# A helical minibinder against a Plantactinospora CBM2 domain-containing protein

Target, the CBM2 domain-containing protein from Plantactinospora: MQPWRRFVGTLLAATGTVALAFAGPAAAAPRASADLAAIACRSEYQLSNVWQGGFTGSVKVTNTGTQPIEDWRLAFDLAPTTARITQAWNGLLISFYAPVRINAPRWAEDLAPGQAHEIGFSGEFVGEQSAVWISNVKLNDTPCSYT

Starting binder, 64 residues: NEKIEKIKNKLQNKIQLMIKIIQSQIEEAKEKGFSQEELKDMIKFEIENFIFQSIHMIIDILLE

Modelled complex:
């Protein structure tokens, strides 16, 4: 099983360039200390399989900030509303329904700047469904950008 | 009796998935250079995680 097939190519170059260009003009305006921008994240969701009443997926979270994210806590909502997580790995499943909450495992508690961690899960839903997705992804209460 | 059968079926499926996931994690962790102690700790964590999730499921079914 190889759920970690990477999307490394074009997205890295495009996102990096856009972020740098946007930061330049904003630096002229008076704003609060950049320390608050030091915490940022990106999420990438993958639905691996869907079958009658069940699904398997994963989310990869990346620290896109300049500071480490320590003892990370992942949160997200599920759609459809009948969906729930019933099993998780690479993370401690704390809350099974929206908001789903998954805490860091003790062997991967921190995310250094640029570091990513992929959390896997399976779950259930009621009725006929062709897809399950997540929204409102947060890492340590910081909303993540979604890819 | 009906609840017991439901619990048995769900638990069998969860165990099968857990074993497959742990086997995959072991191979990935070896590629990342985890020591034997680190591998053991990772496996213990995943089993504890599984037990917690299974207890939750069992309680929910029994309280239906």
């Amino acid at each position: 099983m190889q759920p970690w097939r990477r999307f490394v190519g074009t997205l890295l170059a495009a996102t990096g360039t856009v972020a740098l260009a946007f930061a330049g003009p904003a630096a002229a305006a008076p704003r609060a200390s950049a320390d608050l921008a030091a915490i940022a994240c990106r999420s990438e969701y993958q639905l691996s399989n869907v079958w009658q009443g069940g699904f398997t997926g994963s989310v990869k979270v990346t620290n896109t900030g300049t500071q480490p994210i320590e003892d990370w806590r992942l949160a997200f909502d599920l759609a459809p509303t009948t969906a729930r997580i019933t099993q998780a790995w690479n993370g401690l499943l704390i809350s099974f329904y929206a908001p789903v909450r998954i805490n860091a495992p003790r062997w991967a508690e921190d995310l250094a700047p640029g570091q990513a961690h992929e959390i896997g899960f399976s779950g259930e839903f009621v009725g006929e469904q062709s897809a399950v997705w997540i929204s409102n992804v947060k890492l340590n209460d910081t909303p993540c950008s979604y890819t | 009796n009906e609840k017991i059968e439901k619990i048995k079926n769900k638990l069998q499926n969860k165990i099968q998935l857990m074993i497959k996931i742990i086997q995959s994690q072991i191979e990935e962790a070896k590629e990342k250079g985890f020591s034997q102690e680190e591998l053991k700790d990772m496996i213990k964590f995943e089993i504890e995680n599984f037990i917690f999730q299974s207890i939750h499921m069992i309680i929910d079914i029994l309280l239906e």

The site considered here lay on target strands carrying R84, T86, Q87, A88, W89, L92, L93, S122 and E124, and on loops carrying N90, G91, F96, Y97, P105, R106 and W107. It thus mixed aromatic, polar and charged groups. The binder had two helices joined by a loop, and at the outset it could not be placed reliably on the target.

All structures and binding effects were computed, and none was measured. Each step was built on the best design so far and compared with it.

1. With E48G in place, predicted binding was weaker than for the starting design. Neither version had a dependable pose, so no lost contact could be identified. Glycine removed a negative charge from the binder's second helix and may also have made that helix less stable.

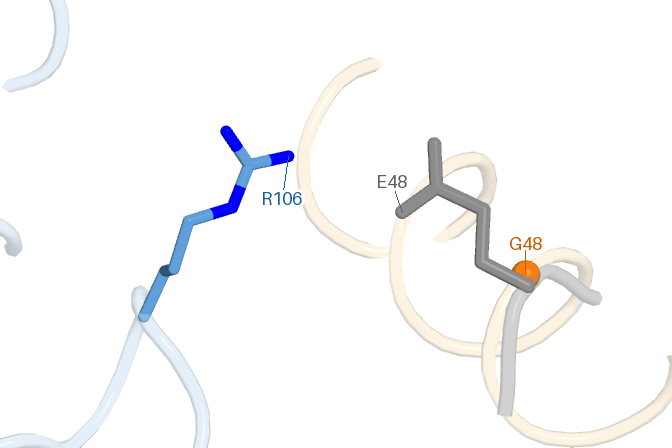
The binder's E48G near target R106, with the old side chain in gray, the new one in orange and target residues in blue. Only one of the repeated predictions is pictured each time, with dashes for its possible hydrogen bonds; the text goes by what most predictions agree on, which may be fewer bonds.

2. L17F had no appreciable effect on predicted binding and was not kept. It exchanged an aliphatic side chain on the first helix for a larger aromatic one. The binder's position remained uncertain, so the step revealed little about the space available there.

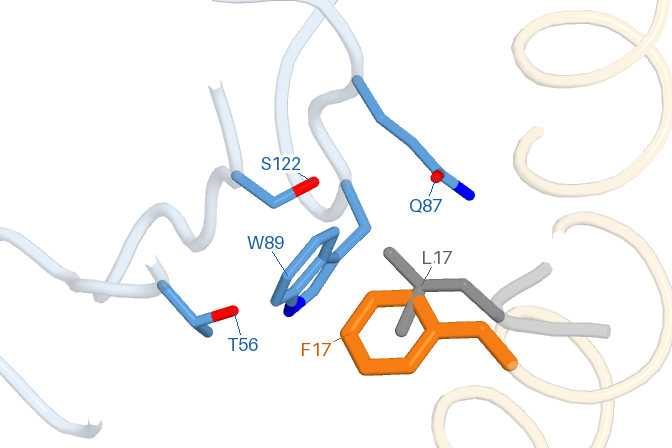
L17F with target T56, Q87, W89 and S122.

3. Relative to the starting design, Q53I weakened the predicted association. Isoleucine took away an amide on the second helix that could both donate and accept hydrogen bonds. No reliable contacts were available to explain the result.

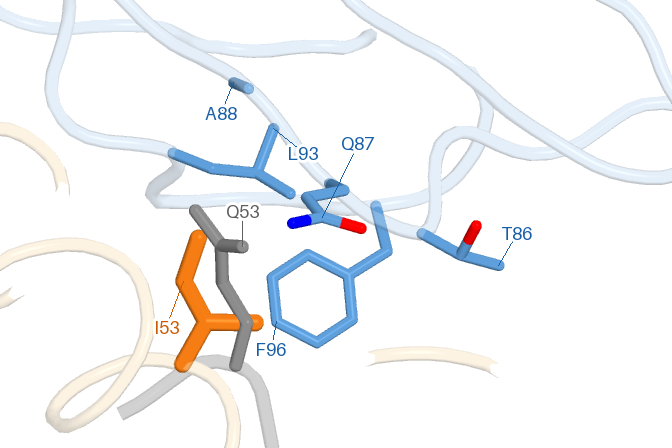
Q53I with target T86, Q87, A88, L93 and F96.

4. With L17Q+Q25L, binding was predicted to be weaker. The pair exchanged the places of a hydrophobic and a polar side chain along the first helix. The pose stayed unresolved, and neither substitution could be blamed individually.

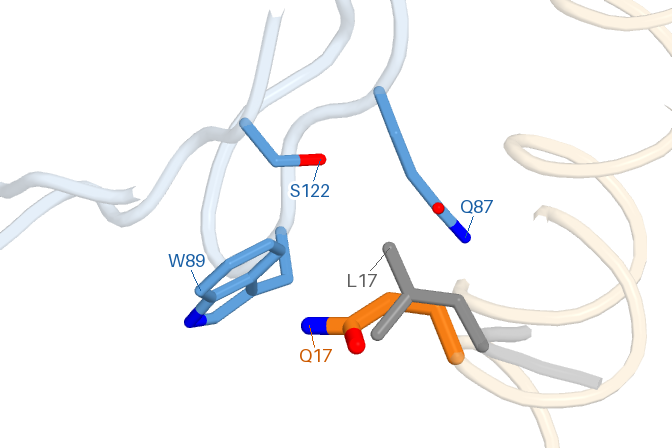
L17Q with target Q87, W89 and S122.

5. N49L was computed to be unfavorable. It replaced a small amide on the second helix with a larger hydrocarbon. A need for polarity or compactness was possible, but there was no trustworthy placement in which to check either.

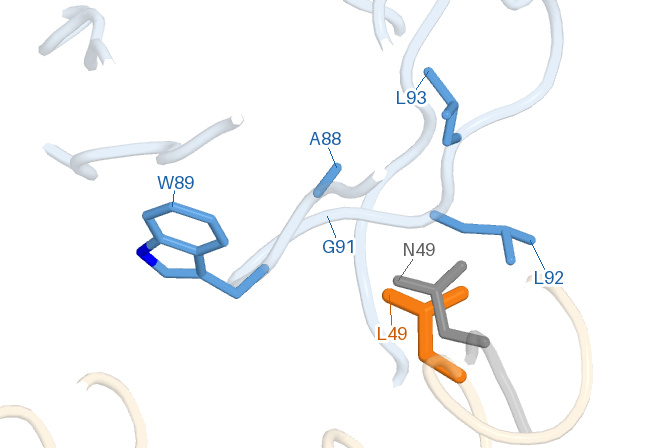
N49L with target A88, W89, G91, L92 and L93.

6. E46K weakened the modelled association. This charge reversal on the second helix left the binding mode undefined, so the loss could not be traced to a particular repulsion.

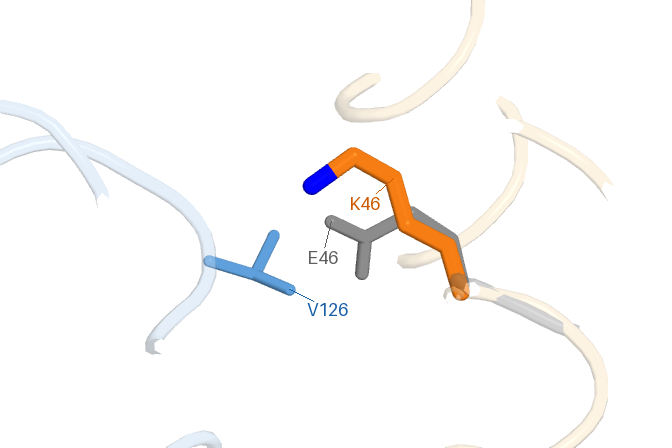
E46K near target V126, with the old binder superimposed on the new pose.

7. With Q53L, predicted binding again fell below that of the starting design, and no clear pose emerged. Leucine suits a helix better than isoleucine, yet both lost to glutamine. This suggested that the missing amide mattered more than the shape of its replacement.

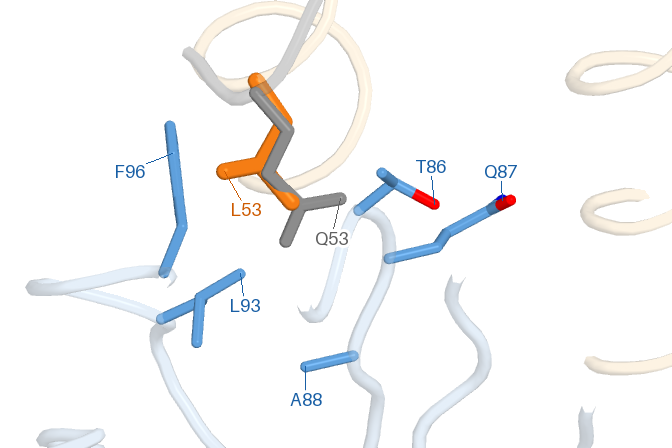
Q53L with target T86, Q87, A88, L93 and F96.

8. Q25Y was unfavorable in the prediction. Tyrosine kept some hydrogen-bonding capacity at this first-helix position but added a bulky ring. With both poses uncertain, contacts offered no explanation.

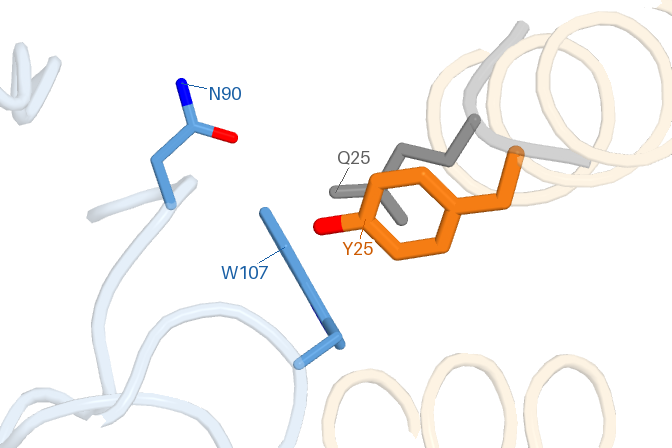
Q25Y near target N90 and W107, with the old binder superimposed on the new pose.

9. E46G+N49Y weakened the computed association. The second helix lost a carboxylate and gained an aromatic ring without settling on the target. Both positions had already responded poorly to other replacements, so either could have been responsible.

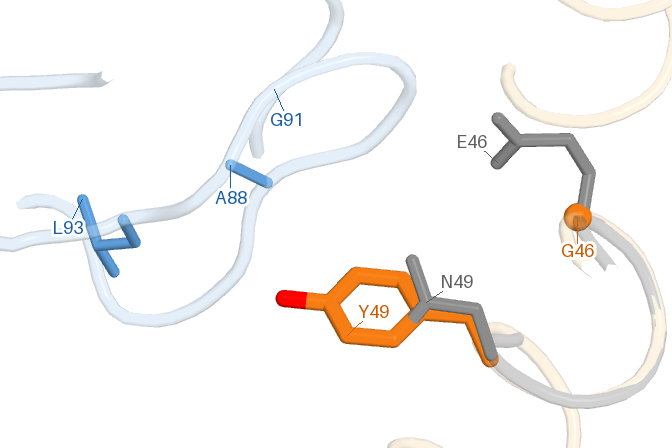
E46G+N49Y near target A88, G91 and L93, with the old binder superimposed on the new pose.

10. With K44M, predicted binding was about the same as for the starting design. The lysine on the second helix had no assignable partner, whereas the methionine grazed target R106. Removing a positive charge near an arginine brought no evident benefit, and the substitution was not kept.

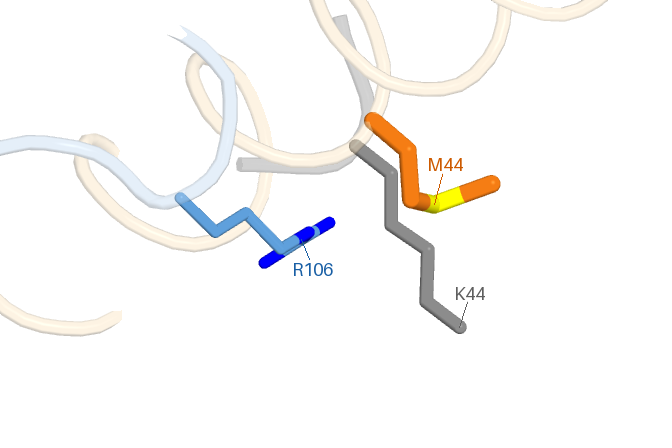
K44M with target R106.

11. K44L+H56Y had essentially no predicted effect. Both substitutions lay on the second helix, previously unplaced, where L44 now brushed target R106 and Y56 rested against target F96. Aromatic rings can pair well, but these contacts yielded no net gain, and the starting design remained the best so far.

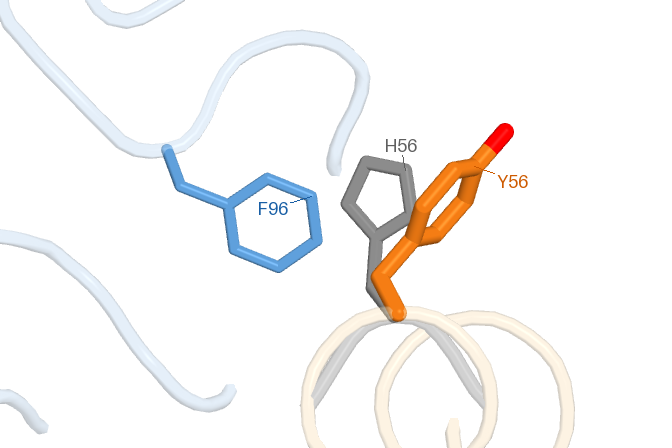
H56Y near target F96, with the old binder superimposed on the new pose.

12. Relative to the starting design, K14M greatly strengthened the predicted association and was carried forward. The binder now took up a defined pose, with M14 on the first helix lying against target Q87 and making a backbone hydrogen bond to it. Methionine resembles lysine in reach and flexibility but has no charge. It probably let the helix approach the target strand without the cost of stripping water from an ammonium group.

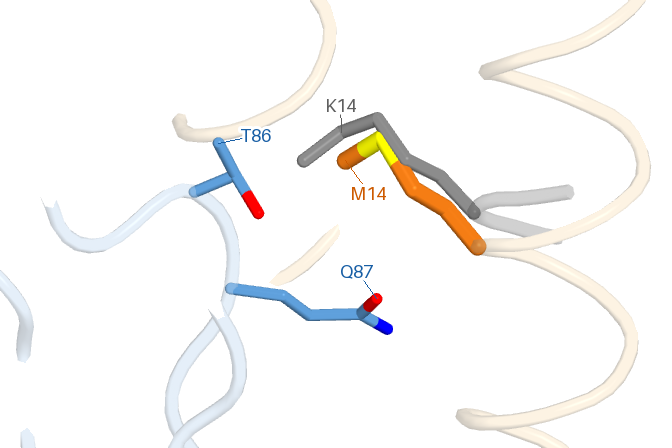
K14M with target T86 and Q87.

13. With L17F added to the K14M design, predicted binding was much weaker. The binder's L17 had fitted against both Q87 and W89 of the target, whereas F17 kept only W89. The rigid ring apparently suited this space less well than leucine. The same substitution had been neutral in step 2, presumably because there had been no settled interface to disturb.

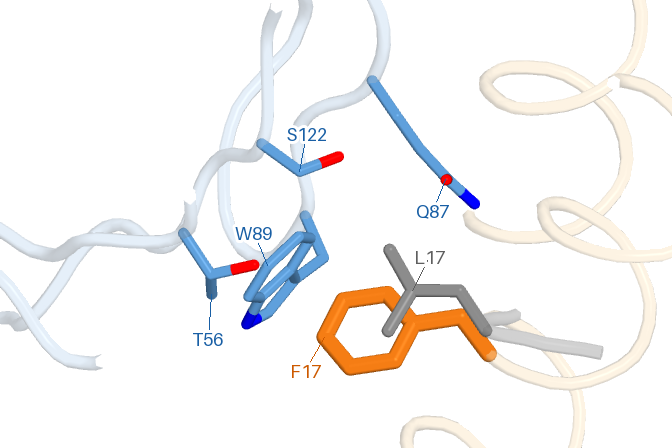
L17F in the K14M design, with target T56, Q87, W89 and S122.

14. M14H+D60Q was predicted to be unfavorable. H14 preserved the packing and backbone hydrogen bond with target Q87 and also reached target T86. On the second helix, D60 had formed a salt bridge with target R84, while the neutral Q60 found no lasting partner. The lost charge pair was the more visible explanation, although a cost from histidine could not be excluded.

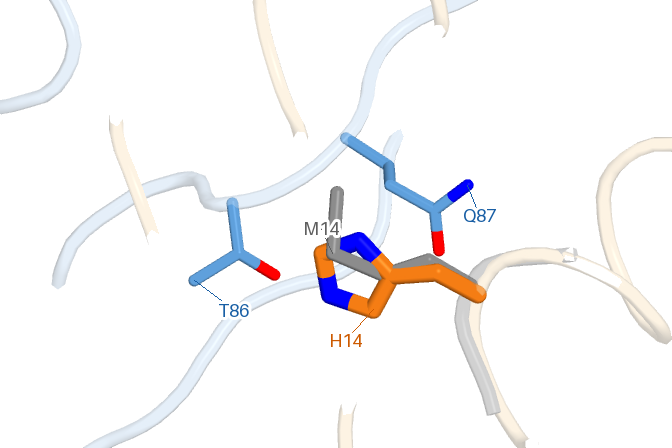
M14H with target T86 and Q87.

15. F34W+D60E strengthened the modelled association, and both substitutions joined K14M in the best design so far. In the binder's loop, F34 had made no persistent target contact, but the larger W34 packed against target W107. E60 retained the salt bridge to target R84 and, with its extra methylene, also lay against target Y97 and hydrogen-bonded to it. Greater reach plausibly helped at both positions, but their contributions were not separated.

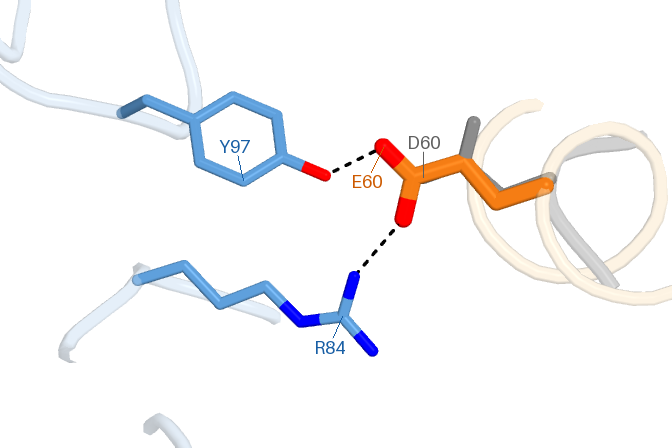
D60E with target R84 and Y97.

16. With W34Y+D41Y, predicted binding was far weaker than for the best design so far, and the pose was no longer reliable. The binder's W34 had contacted target W107, and D41 on the second helix had packed against target R106 and formed a salt bridge with it. The pair shrank the loop's ring and removed that carboxylate, probably loosening the hold on this target loop. Neither substitution was tested alone.

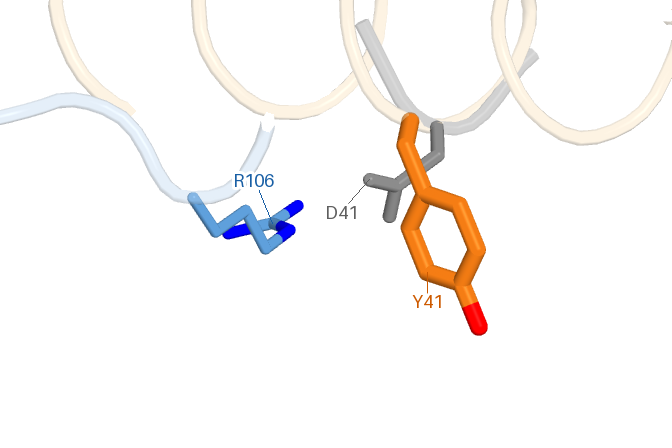
D41Y near target R106, with the variant superimposed on the earlier design's pose.

17. M18R was favorable for predicted binding and was retained. On the first helix, M18 had only skimmed target Q87. R18 packed against target Q87 and W89 and hydrogen-bonded to Q87 and the backbone of target A88. Its long chain and guanidinium group seemed well suited to a strand offering both an aromatic surface and polar acceptors. The gain came even though M14 lost its backbone hydrogen bond to Q87 and L17 lost its packing on that residue.

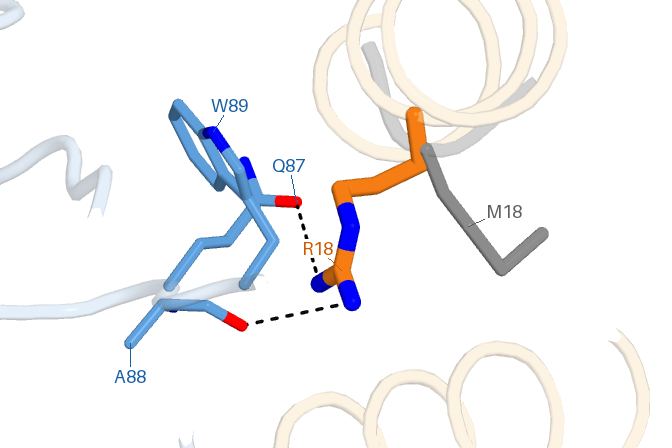
M18R with target Q87, A88 and W89.

The best design overall carried K14M+M18R+F34W+D60E. It had a confidently modelled interface and far stronger predicted binding than the start.

Final binder: NEKIEKIKNKLQNMIQLRIKIIQSQIEEAKEKGWSQEELKDMIKFEIENFIFQSIHMIIEILLE

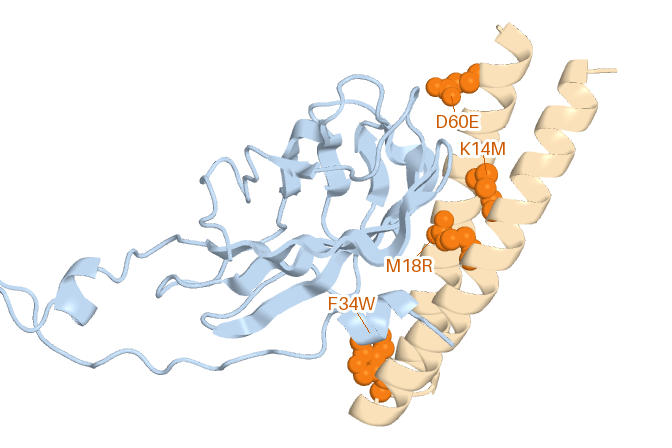
The final complex, with the target in pale blue, the binder in pale orange and side chains that differ from the start as orange spheres.

## What the predictions favored against this target

The first helix covered target Q87 and W89. The predictions favored methionine over lysine at binder position 14, the largest gain from a single substitution, and leucine over phenylalanine at 17. Position 18 did better with arginine, which combined packing with hydrogen bonding. The binder's I21 added hydrophobic contact with W89, and its K10 paired with target E124, though close to the like charge of target R84. Neither was varied.

The center of the interface appeared to need polar side chains, largely to meet the target's backbone. Binder N49 hydrogen-bonded to the main chain of A88 and G91, Q53 to that of A88, and E46 to that of N90, while binder Q25 also bonded to N90. Every variant that altered these positions fared worse, although all were tested before a pose had emerged.

Around this center, the favored design matched arginines with acids and aromatics with aromatics. Binder D41 and E48 paired with target R106, and E60 with target R84. Binder W34 and M42 lay against target W107, F45 spanned target G91, L92 and P105 to W107, and F52 and H56 met target F96. The support for W34, D41 and E60 came from paired substitutions, and M42, F45 and F52 were never varied.

The predictions argued against lysine at binder position 14, phenylalanine at 17 once the helix was seated, hydrophobic replacements for the central amides, and removal of the carboxylates facing the target's arginines.